# Reading an antibody interface on glutaredoxin

Our target is glutaredoxin, a small protein of the thioredoxin fold. Its site combines an exposed loop, a hydrophobic patch and a helix bearing acidic side chains.

Target sequence: MELKEQIINDIKTNSIMLYMKGTPEMPQCGFSNAVVQVLNHYGVEYNSTNVLADPEIRVKLSEYSNWPTIPQLFVKGELIGGADIAMELHNNGQLLDILDSPGEKIE

Starting antibody Fv: VH: QVQLVQSGAEVKKPGASVKVSCKASGYTSTDLGINWMRQAPGQGLEWMGWIFSSERATKYADKFQGRVTFTLDTSISTAYMELSRLRSDDTAVYYCARLKPLILVPAYWGQGTLVTVSS VL: DVVMTQSPLSLPVTLGQPASISCRSSQSLLTSNGNTVLHWYLQKPGQSPQLLIYKVSNRLSGVPDRFSGSGSGTDFTLKISRVEAEDVGVYYCMQNDLEPSTFGQGTKLEIK

Folding the sequences together gives this model.
């Protein structure tokens, strides 16, 4: 399976999918760490991919998502955003509802 | 809710530089992503580029490459656009805009900053 | 660059009548994730642009349902079913798929 097809499949088949620098156990940047901390706060299960493992991952990911930076958080196939948007949704109380009810119309 | 407040109008001579600020209020993240657009008098909107504090990523439209610099000060949630070697056709209202969460489209726009370049 | 072409550029309309604005892109705006990144903005006199419709047909919360967007590929339409006085301004279509992001020339809607 080509890398882009694998990325698309992972996004579509995982309820919560995080593309990050490093791993949830060892985040490699503060932005990736911030998203991990928020997800752990909610106790949700999620899958992740370390984009540092292969530079082509973020290239193909960003081509697909139209989002230029890492991390990228997907919920039921939809891009939620990067770190700043995930943090904003967390701080305004909306993120948990999105994590539980993904794919609904965006307000 | 996000509001973007831009610095006040500027009058500049050709050859000078201008630096427009764009402060995000109601925003708590240190990762600030900002698009910059401009609108010459009586003209349409023109995209100039974007900056994200994540990875210090920048993109400049080719027309402005080499004359424009975007910077961020995340400690005060403020983005800056500096345009150098000004000429009269740089007279425009300059806008900063941020993506709206979840839809990821520029939806929060500053009030605009008029920059007038006149000899 | 993706060129966005709007028609008409000037649109005088009688209050209560429908209005329709066309936007044509120089290449398809369908992204690999299946989204079409075509958006509509209204710039009211003396104001910053405001987002009305995103991704072809989705109204932003708070936008009246008399506004609707449609289209696919390279041809897109914004419709206002009954024009009201508050609808006066310049309408822009915009794409943000391929860099540079580009806007149409604008359509100035005025009340006759």
């Amino acid at each position: 399976m080509e890398l882009k097809e694998q990325i698309i499949n992972d996004i579509k088949t995982n309820s919560i999918m995080l593309y990050m620098k490093g791993t949830p156990e060892m985040p490699q940047c503060g932005f990736s760490n911030a998203v991990v901390q928020v997800l752990n706060h909610y106790g949700v299960e999620y899958n992740s991919t370390n984009v540092l493992a292969d530079p082509e991952i973020r290239v193909k990911l960003s081509e697909y998502s139209n989002w230029p930076t890492i991390p990228q958080l997907f919920v039921k196939g939809e891009l939620i955003g990067g770190a700043d948007i995930a943090m904003e949704l967390h701080n305004n109380g909306q993120l948990l509802d999105i994590l539980d009810s993904p794919g609904e119309k965006i307000e | 809710q996000v509001q973007l407040v831009q610095s006040g109008a500027e009058v500049k001579k050709p050859g000078a530089s201008v630096k427009v600020s764009c402060k995000a209020s109601g925003y708590t993240s240190t990762d600030l992503g900002i698009n910059w657009m401009r609108q010459a008098p009586g003209q349409g909107l023109e995209w100039m580029g974007w900056i994200f504090s994540s990875e210090r990523a920048t993109k400049y439209a080719d027309k402005f490459q080499g004359r424009v610099t975007f910077t961020l000060d995340t400690s005060i949630s403020t983005a800056y656009m500096e345009l150098s070697r000004l000429r009269s056709d740089d007279t425009a209202v300059y806008y900063c805009a941020r993506l709206k969460p979840l839809i990821l489209v520029p939806a929060y726009w500053g009030q605009g900053t008029l920059v007038t370049v006149s000899s | 660059d993706v060129v966005m072409t709007q028609s008409p550029l000037s649109l005088p309309v009688t209050l209560g009548q429908p209005a329709s604005i066309s936007c044509r892109s120089s290449q398809s705006l369908l992204t690999s994730n299946g989204n079409t990144v075509l958006h509509w903005y209204l710039q009211k006199p003396g104001q910053s642009p405001q987002l009305l419709i995103y991704k072809v047909s989705n109204r932003l919360s708070g936008v009246p349902d008399r506004f609707s967007g449609s289209g696919s590929g390279t041809d897109f339409t914004l419709k206002i079913s009954r024009v009201e006085a508050e609808d006066v301004g310049v309408y822009y279509c915009m794409q943000n798929d391929l860099e540079p992001s580009t806007f149409g020339q604008g359509t100035k809607l005025e009340i006759k």

Every structure and binding outcome here is computed rather than measured. Numbering runs sequentially along each chain. Antibody residues are marked heavy or light, and all others belong to the target. Each candidate is made from the parent, the best design so far.

## The acidic helix and the hydrophobic patch

Heavy D31 lies against target F31 and D84. Does heavy D31N retain less predicted affinity than the parent? No, it holds more, and becomes the parent. The asparagine still touches D84, though no longer F31. An amide keeps aspartate's size without its charge, so it probably relieves repulsion between two neighbouring acids.

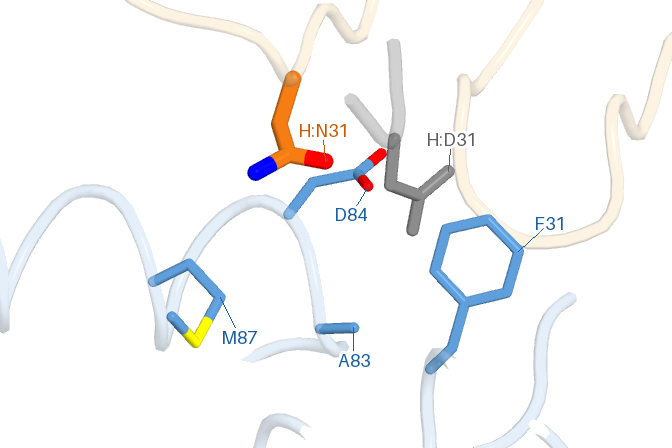
Heavy D31N beside target F31 and D84, with the old side chain gray, the new one orange and target residues blue. Here and below, any dashes link polar atoms that lie close in one sampled model; some don't hold up in repeat predictions, and the text doesn't count them.

Heavy G33 grazes target D84, while light S32 brushes K4, E63 and Y64. What is the predicted consequence of heavy G33S + light S32L? Improvement, and both carry forward. The serine hydrogen-bonds to D84, the leucine rests against E63 and Y64, and heavy N31 reaches M87. Either mutation could help by filling out a marginal contact.

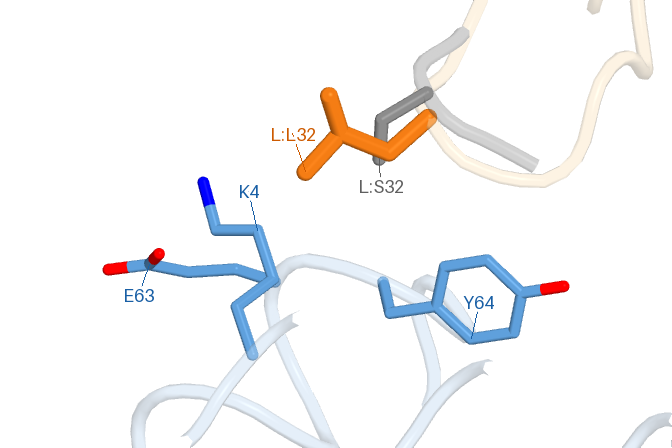
Light S32L beside target K4, E63 and Y64.

Heavy L102 touches target L89 and I98, heavy L104 touches W67, L79 and I85, and light L32 meets E63 and Y64. How would heavy L102W + heavy L104F + light L32Y change engagement? It greatly weakens predicted engagement, so the parent stays. No reliable binding pose emerges. The rings may be too bulky for spaces that suit leucine, but we cannot blame any one of them.

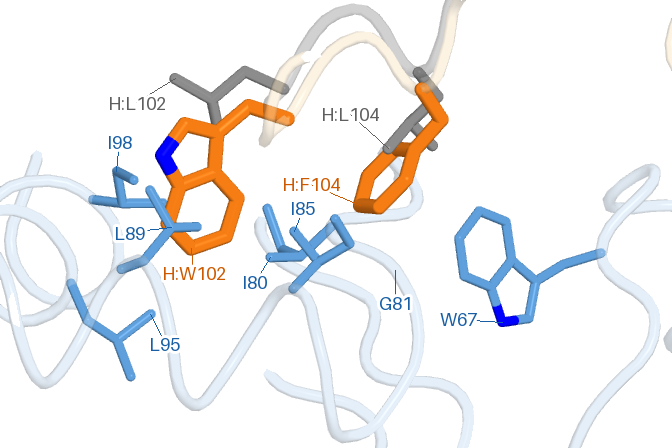
Heavy L102W + heavy L104F, laid onto the parent's pose, near target W67, I85, L89 and I98.

## Light CDR3 and the edges of the site

Light P100 makes no lasting contact with the target. Is light P100S better, worse or the same for binding? Better, by prediction, and it is kept. The serine makes no lasting contact either, but light L98 gains contact with S62 and a backbone hydrogen bond to N66, and heavy S54 meets T69. Removing proline's constraint may let the loop settle differently.

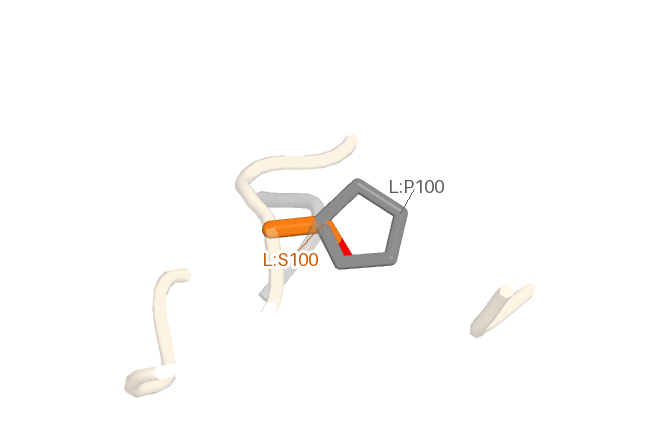
Light P100S, with no target residue close enough to draw.

Heavy S54 touches target F31 and T69 and bonds to the I70 backbone, heavy L102 meets L89 and I98, and light L98 covers S62 and N66 through P68. Before we order heavy S54N + heavy L102R + light L98I, does it hurt binding? No, it is predicted to be essentially neutral, and the parent stands. The asparagine bonds to the D84 backbone instead, the arginine trades L89 for a salt bridge with E78, and the isoleucine loses W67. Gains and losses may cancel.

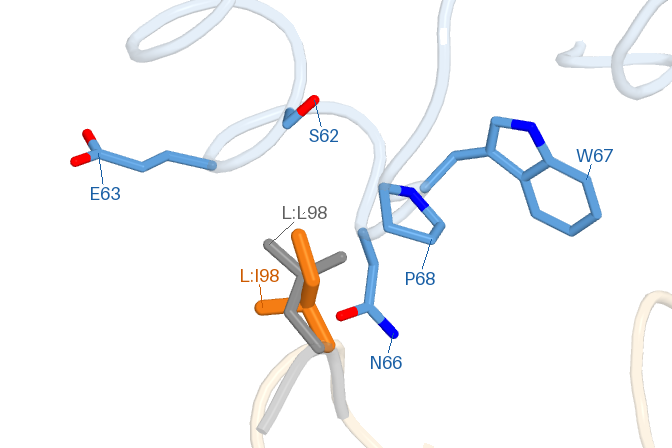
Light L98I beside target S62, N66, W67 and P68.

Light L32 rests on target E63 and Y64. Is light L32P a poorer binder than the parent? No, it is modelled as equivalent, and is not adopted. Proline keeps only Y64, suggesting that the aromatic neighbour matters more here than E63.

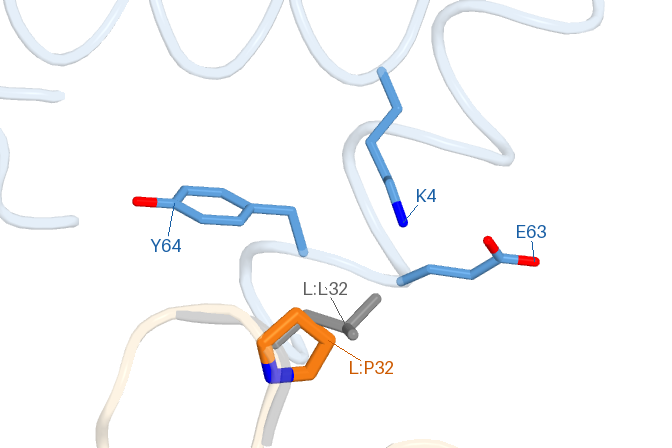
Light L32P near target E63 and Y64.

Light N96 hydrogen-bonds through its backbone to target N66. Does light N96S retain less affinity? No, it is expected to retain about the same, so asparagine stays. The bond survives, as seems reasonable for one that does not use the side chain.

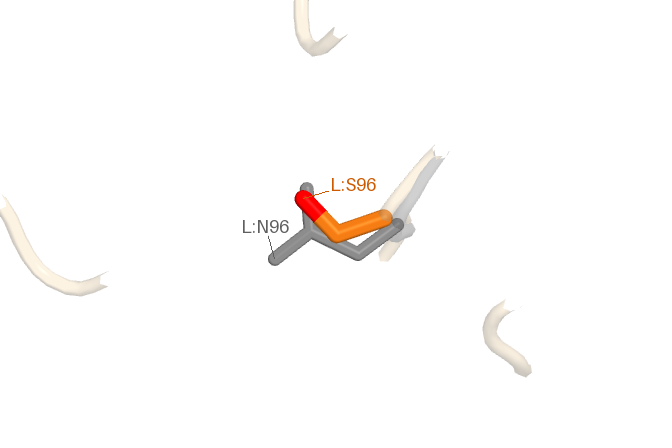
Light N96S, with no target residue near enough to show.

Heavy S33 hydrogen-bonds to target D84. What verdict describes the predicted effect of heavy S33N on binding? None, and the parent is unchanged. Asparagine also bonds to D84, so either small polar side chain appears to serve.

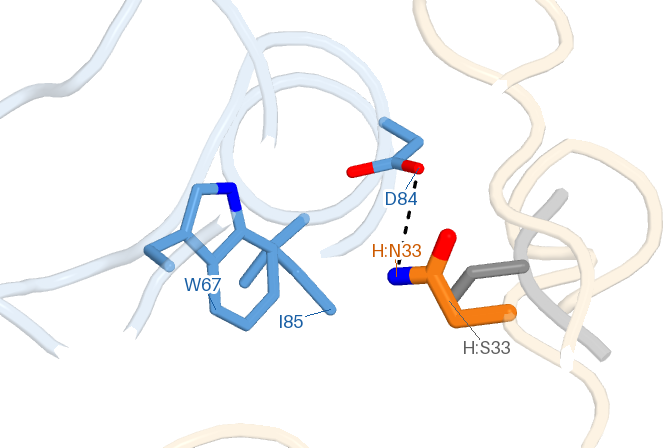
Heavy S33N beside target W67, D84 and I85.

Light L98 lies across target S62, N66, W67 and P68. How would light L98Y change engagement? It leaves computed engagement about unchanged, and leucine stays. Tyrosine keeps those contacts and the backbone bond to N66, and adds E63. There seems to be room for a ring, but little reward for it.

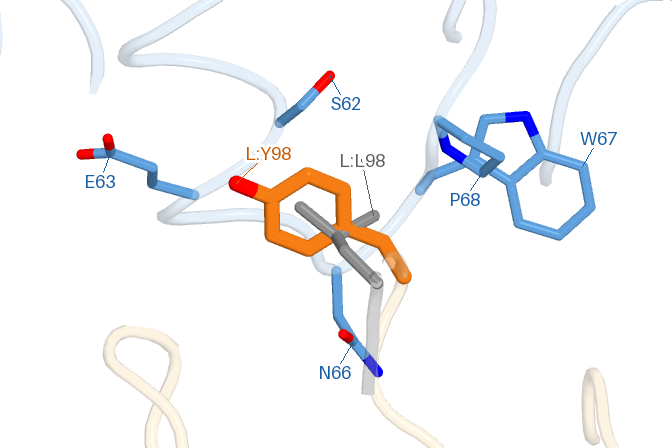
Light L98Y beside target S62, E63, N66, W67 and P68.

Heavy S29 skims target M87 and N91, light L32 contacts E63 and Y64, and light D97 grazes N66. Is heavy S29L + light L32I + light D97G better, worse or the same? About the same in predicted binding, so none is kept. The new leucine reaches E88, the isoleucine preserves both contacts, and the glycine remains marginal. These peripheral positions look tolerant.

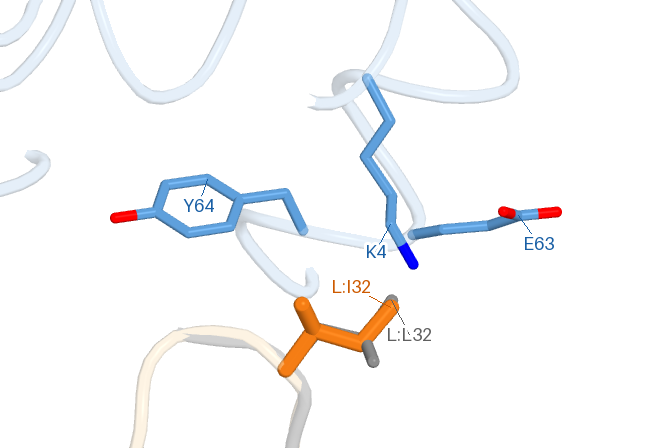
Light L32I near target K4, E63 and Y64.

## Where the heavy and light loops flank W67

Heavy N31 touches target D84, light D97 hardly meets N66, and light L98 spans S62 and N66 through P68. Before heavy N31D + light D97L + light L98D goes on the order sheet, does it hurt? Yes, predicted binding suffers, and we keep the parent. Light D98 holds the backbone bond but loses leucine's packing, while light L97 stays marginal. Light T31 picks up N66, and light E99 picks up P68. The acid restored beside D84 is a likely culprit, given the earlier single mutation there, though the light mutations may contribute.

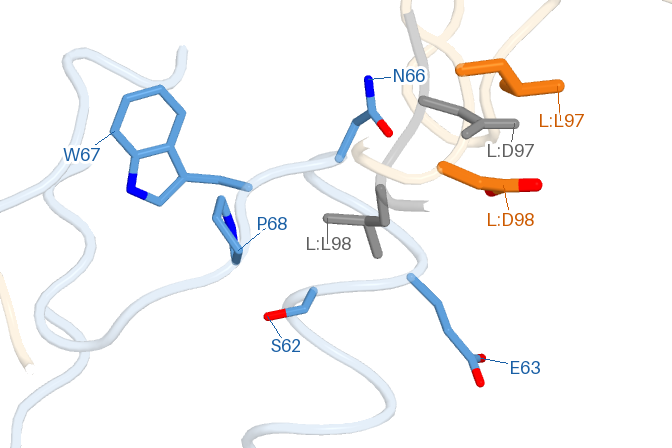
Light D97L + light L98D near target S62, N66, W67 and P68.

Heavy L32 grazes target D84, heavy S33 bonds to it, and heavy L104 nestles among W67, L79, I80 and I85. Is heavy L32I + heavy S33Y + heavy L104R a poorer binder? Yes, far poorer by prediction, and it is dropped. The isoleucine remains marginal, while the tyrosine leans on D84 and I85 and bonds to E88. The arginine bonds to the L79 backbone but loses I80, and heavy P101 loses L89. Charge in a hydrophobic patch is a plausible cause, as is crowding by tyrosine.

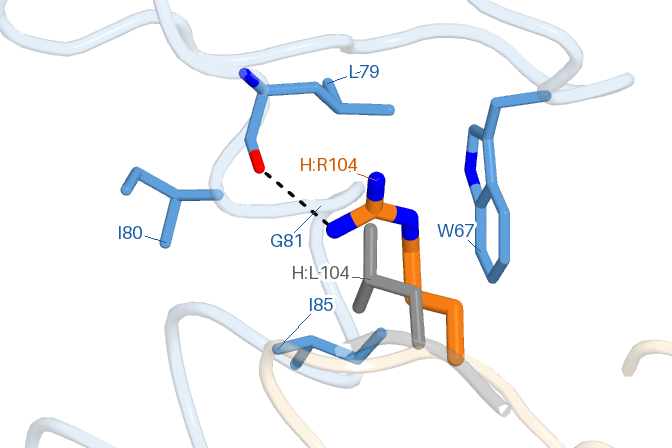
Heavy L104R among target W67, L79, I80 and I85.

Heavy S54 meets target F31, T69 and the I70 backbone, while light L98 covers the loop around N66. Does heavy S54H + light L98S retain less affinity? Yes, it is predicted to retain less, so the parent holds. Histidine spreads onto G82, A83 and D84, trading the I70 bond for bonds to the A83 and D84 backbones. Serine touches only N66 and loses its backbone bond. Either loss might outweigh the added contacts.

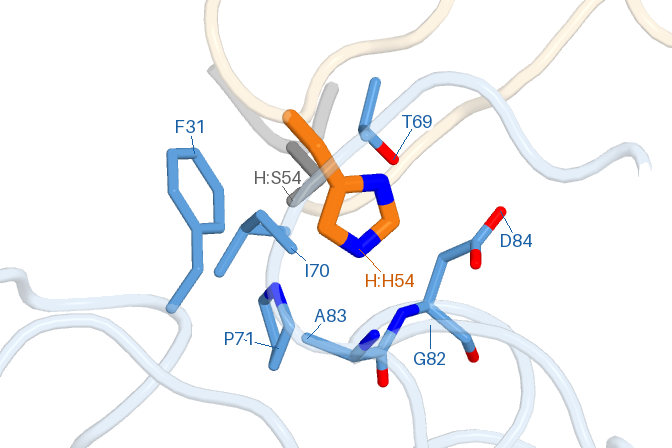
Heavy S54H near target F31, T69, I70, A83 and D84.

Light L98 offers both side-chain packing and a backbone bond to target N66. What consequence is predicted for light L98K? None, and leucine remains. Lysine gives up the packing but keeps the bond, and light E99 gains P68. Since isoleucine and tyrosine also kept that bond in neutral candidates, it may matter more than the side chain.

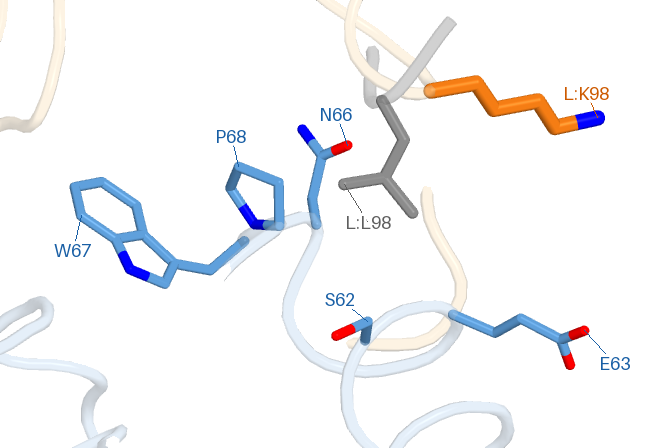
Light L98K beside target S62, N66, W67 and P68.

## Heavy CDR1, CDR2 and the target's charges

Heavy S33 bonds to target D84, heavy S53 only brushes F31 and D84, and light N96 bonds through its backbone to N66. How would heavy S33T + heavy S53R + light N96T change engagement? It strengthens modelled engagement, and all three enter the parent. The arginine lies against F31 and forms a salt bridge with D84. Heavy T33 gives up its hydrogen bond, but the heavy L32 backbone now bonds to D84, and heavy N31 shifts from D84 to bond with E88. Light T96 keeps the N66 bond. The salt bridge is the likeliest contributor, although no candidate isolates it.

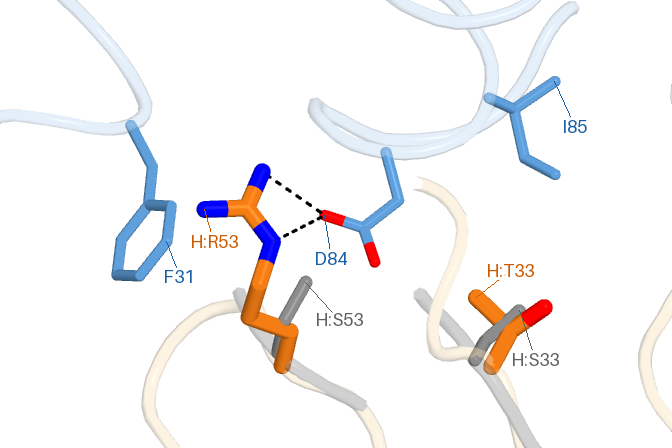
Heavy S33T + heavy S53R beside target F31, D84 and I85.

Heavy E55 forms salt bridges with target K21 and R58, touches T69 and I70, and bonds to the I70 backbone. Is heavy E55Y better, worse or the same? Worse for predicted binding, so glutamate stays. Tyrosine finds no stable contact, heavy S54 loses its I70 bond, and light T31 leaves N66. The acid probably anchors its loop to this basic spot in a way a neutral ring cannot.

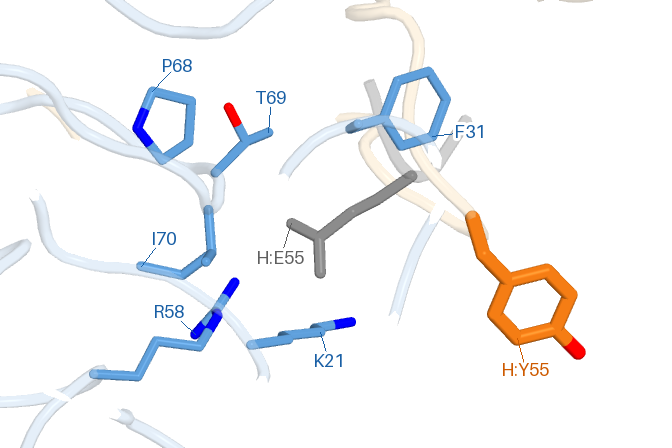
Heavy E55Y near target K21, R58, T69 and I70.

Heavy T30 skims target D84 and N91, heavy N31 bonds to E88, and light L98 covers S62 and N66 through P68. If we order heavy T30N + heavy N31D + light L98I, should we expect it to hurt? Yes, computed binding suffers, and it is set aside. Heavy N30 stays marginal and light I98 keeps leucine's contacts, while heavy L104 loses I80. Heavy D31 loses the hydrogen bond and sits near both D84 and E88, again suggesting repulsion.

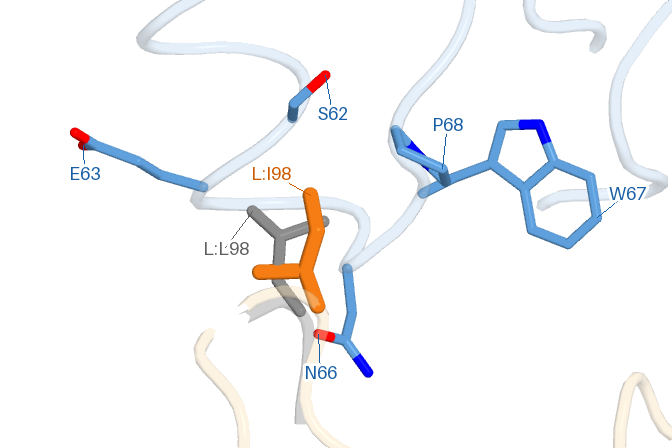
Light L98I against target S62, N66, W67 and P68.

## The whole interface

The best design overall is the start with heavy D31N + heavy G33T + heavy S53R + light S32L + light N96T + light P100S. Its predicted binding is far better than the start's.

Final sequence: VH: QVQLVQSGAEVKKPGASVKVSCKASGYTSTNLTINWMRQAPGQGLEWMGWIFRSERATKYADKFQGRVTFTLDTSISTAYMELSRLRSDDTAVYYCARLKPLILVPAYWGQGTLVTVSS VL: DVVMTQSPLSLPVTLGQPASISCRSSQSLLTLNGNTVLHWYLQKPGQSPQLLIYKVSNRLSGVPDRFSGSGSGTDFTLKISRVEAEDVGVYYCMQTDLESSTFGQGTKLEIK

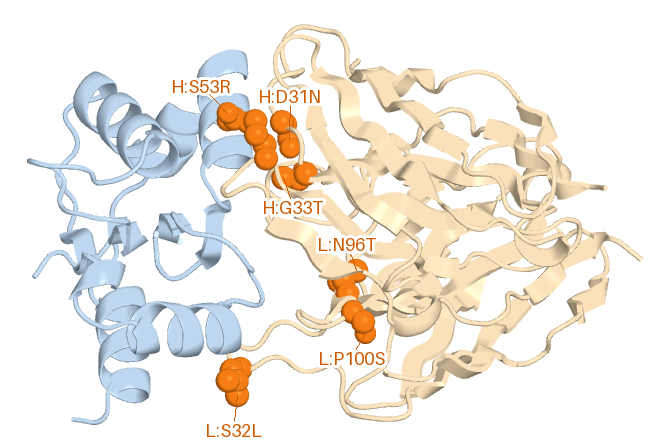
The final complex, with the target pale blue, the antibody pale orange and side chains that differ from the start as orange spheres.

So what does this target want? The predictions favor charges matched locally. Target D84 and E88 suit a neutral amide at heavy 31 and arginines at heavy 53 and 98, while target K21 and R58 suit glutamate at heavy 55, with a small serine beside it at heavy 54.

They also favor leucines at heavy 102 and 104 on the hydrophobic patch, although arginine at heavy 102 is tolerated in one combination. Heavy W50, F52 and L99 cover the target's W67 to T69 stretch, but like heavy R98 they are never varied. The light chain does well with a modest nonpolar residue at light 32 against target Y64, serine in place of proline at light 100, and backbone bonds from light 96 and 98 to target N66, which several side chains allow.

The predictions argue against an acid at heavy 31 and against losing the one at heavy 55. With less certainty about the individual mutations, they also disfavor combinations that put rings at heavy 102 and 104, arginine at heavy 104 alongside tyrosine at heavy 33, or histidine at heavy 54 alongside serine at light 98.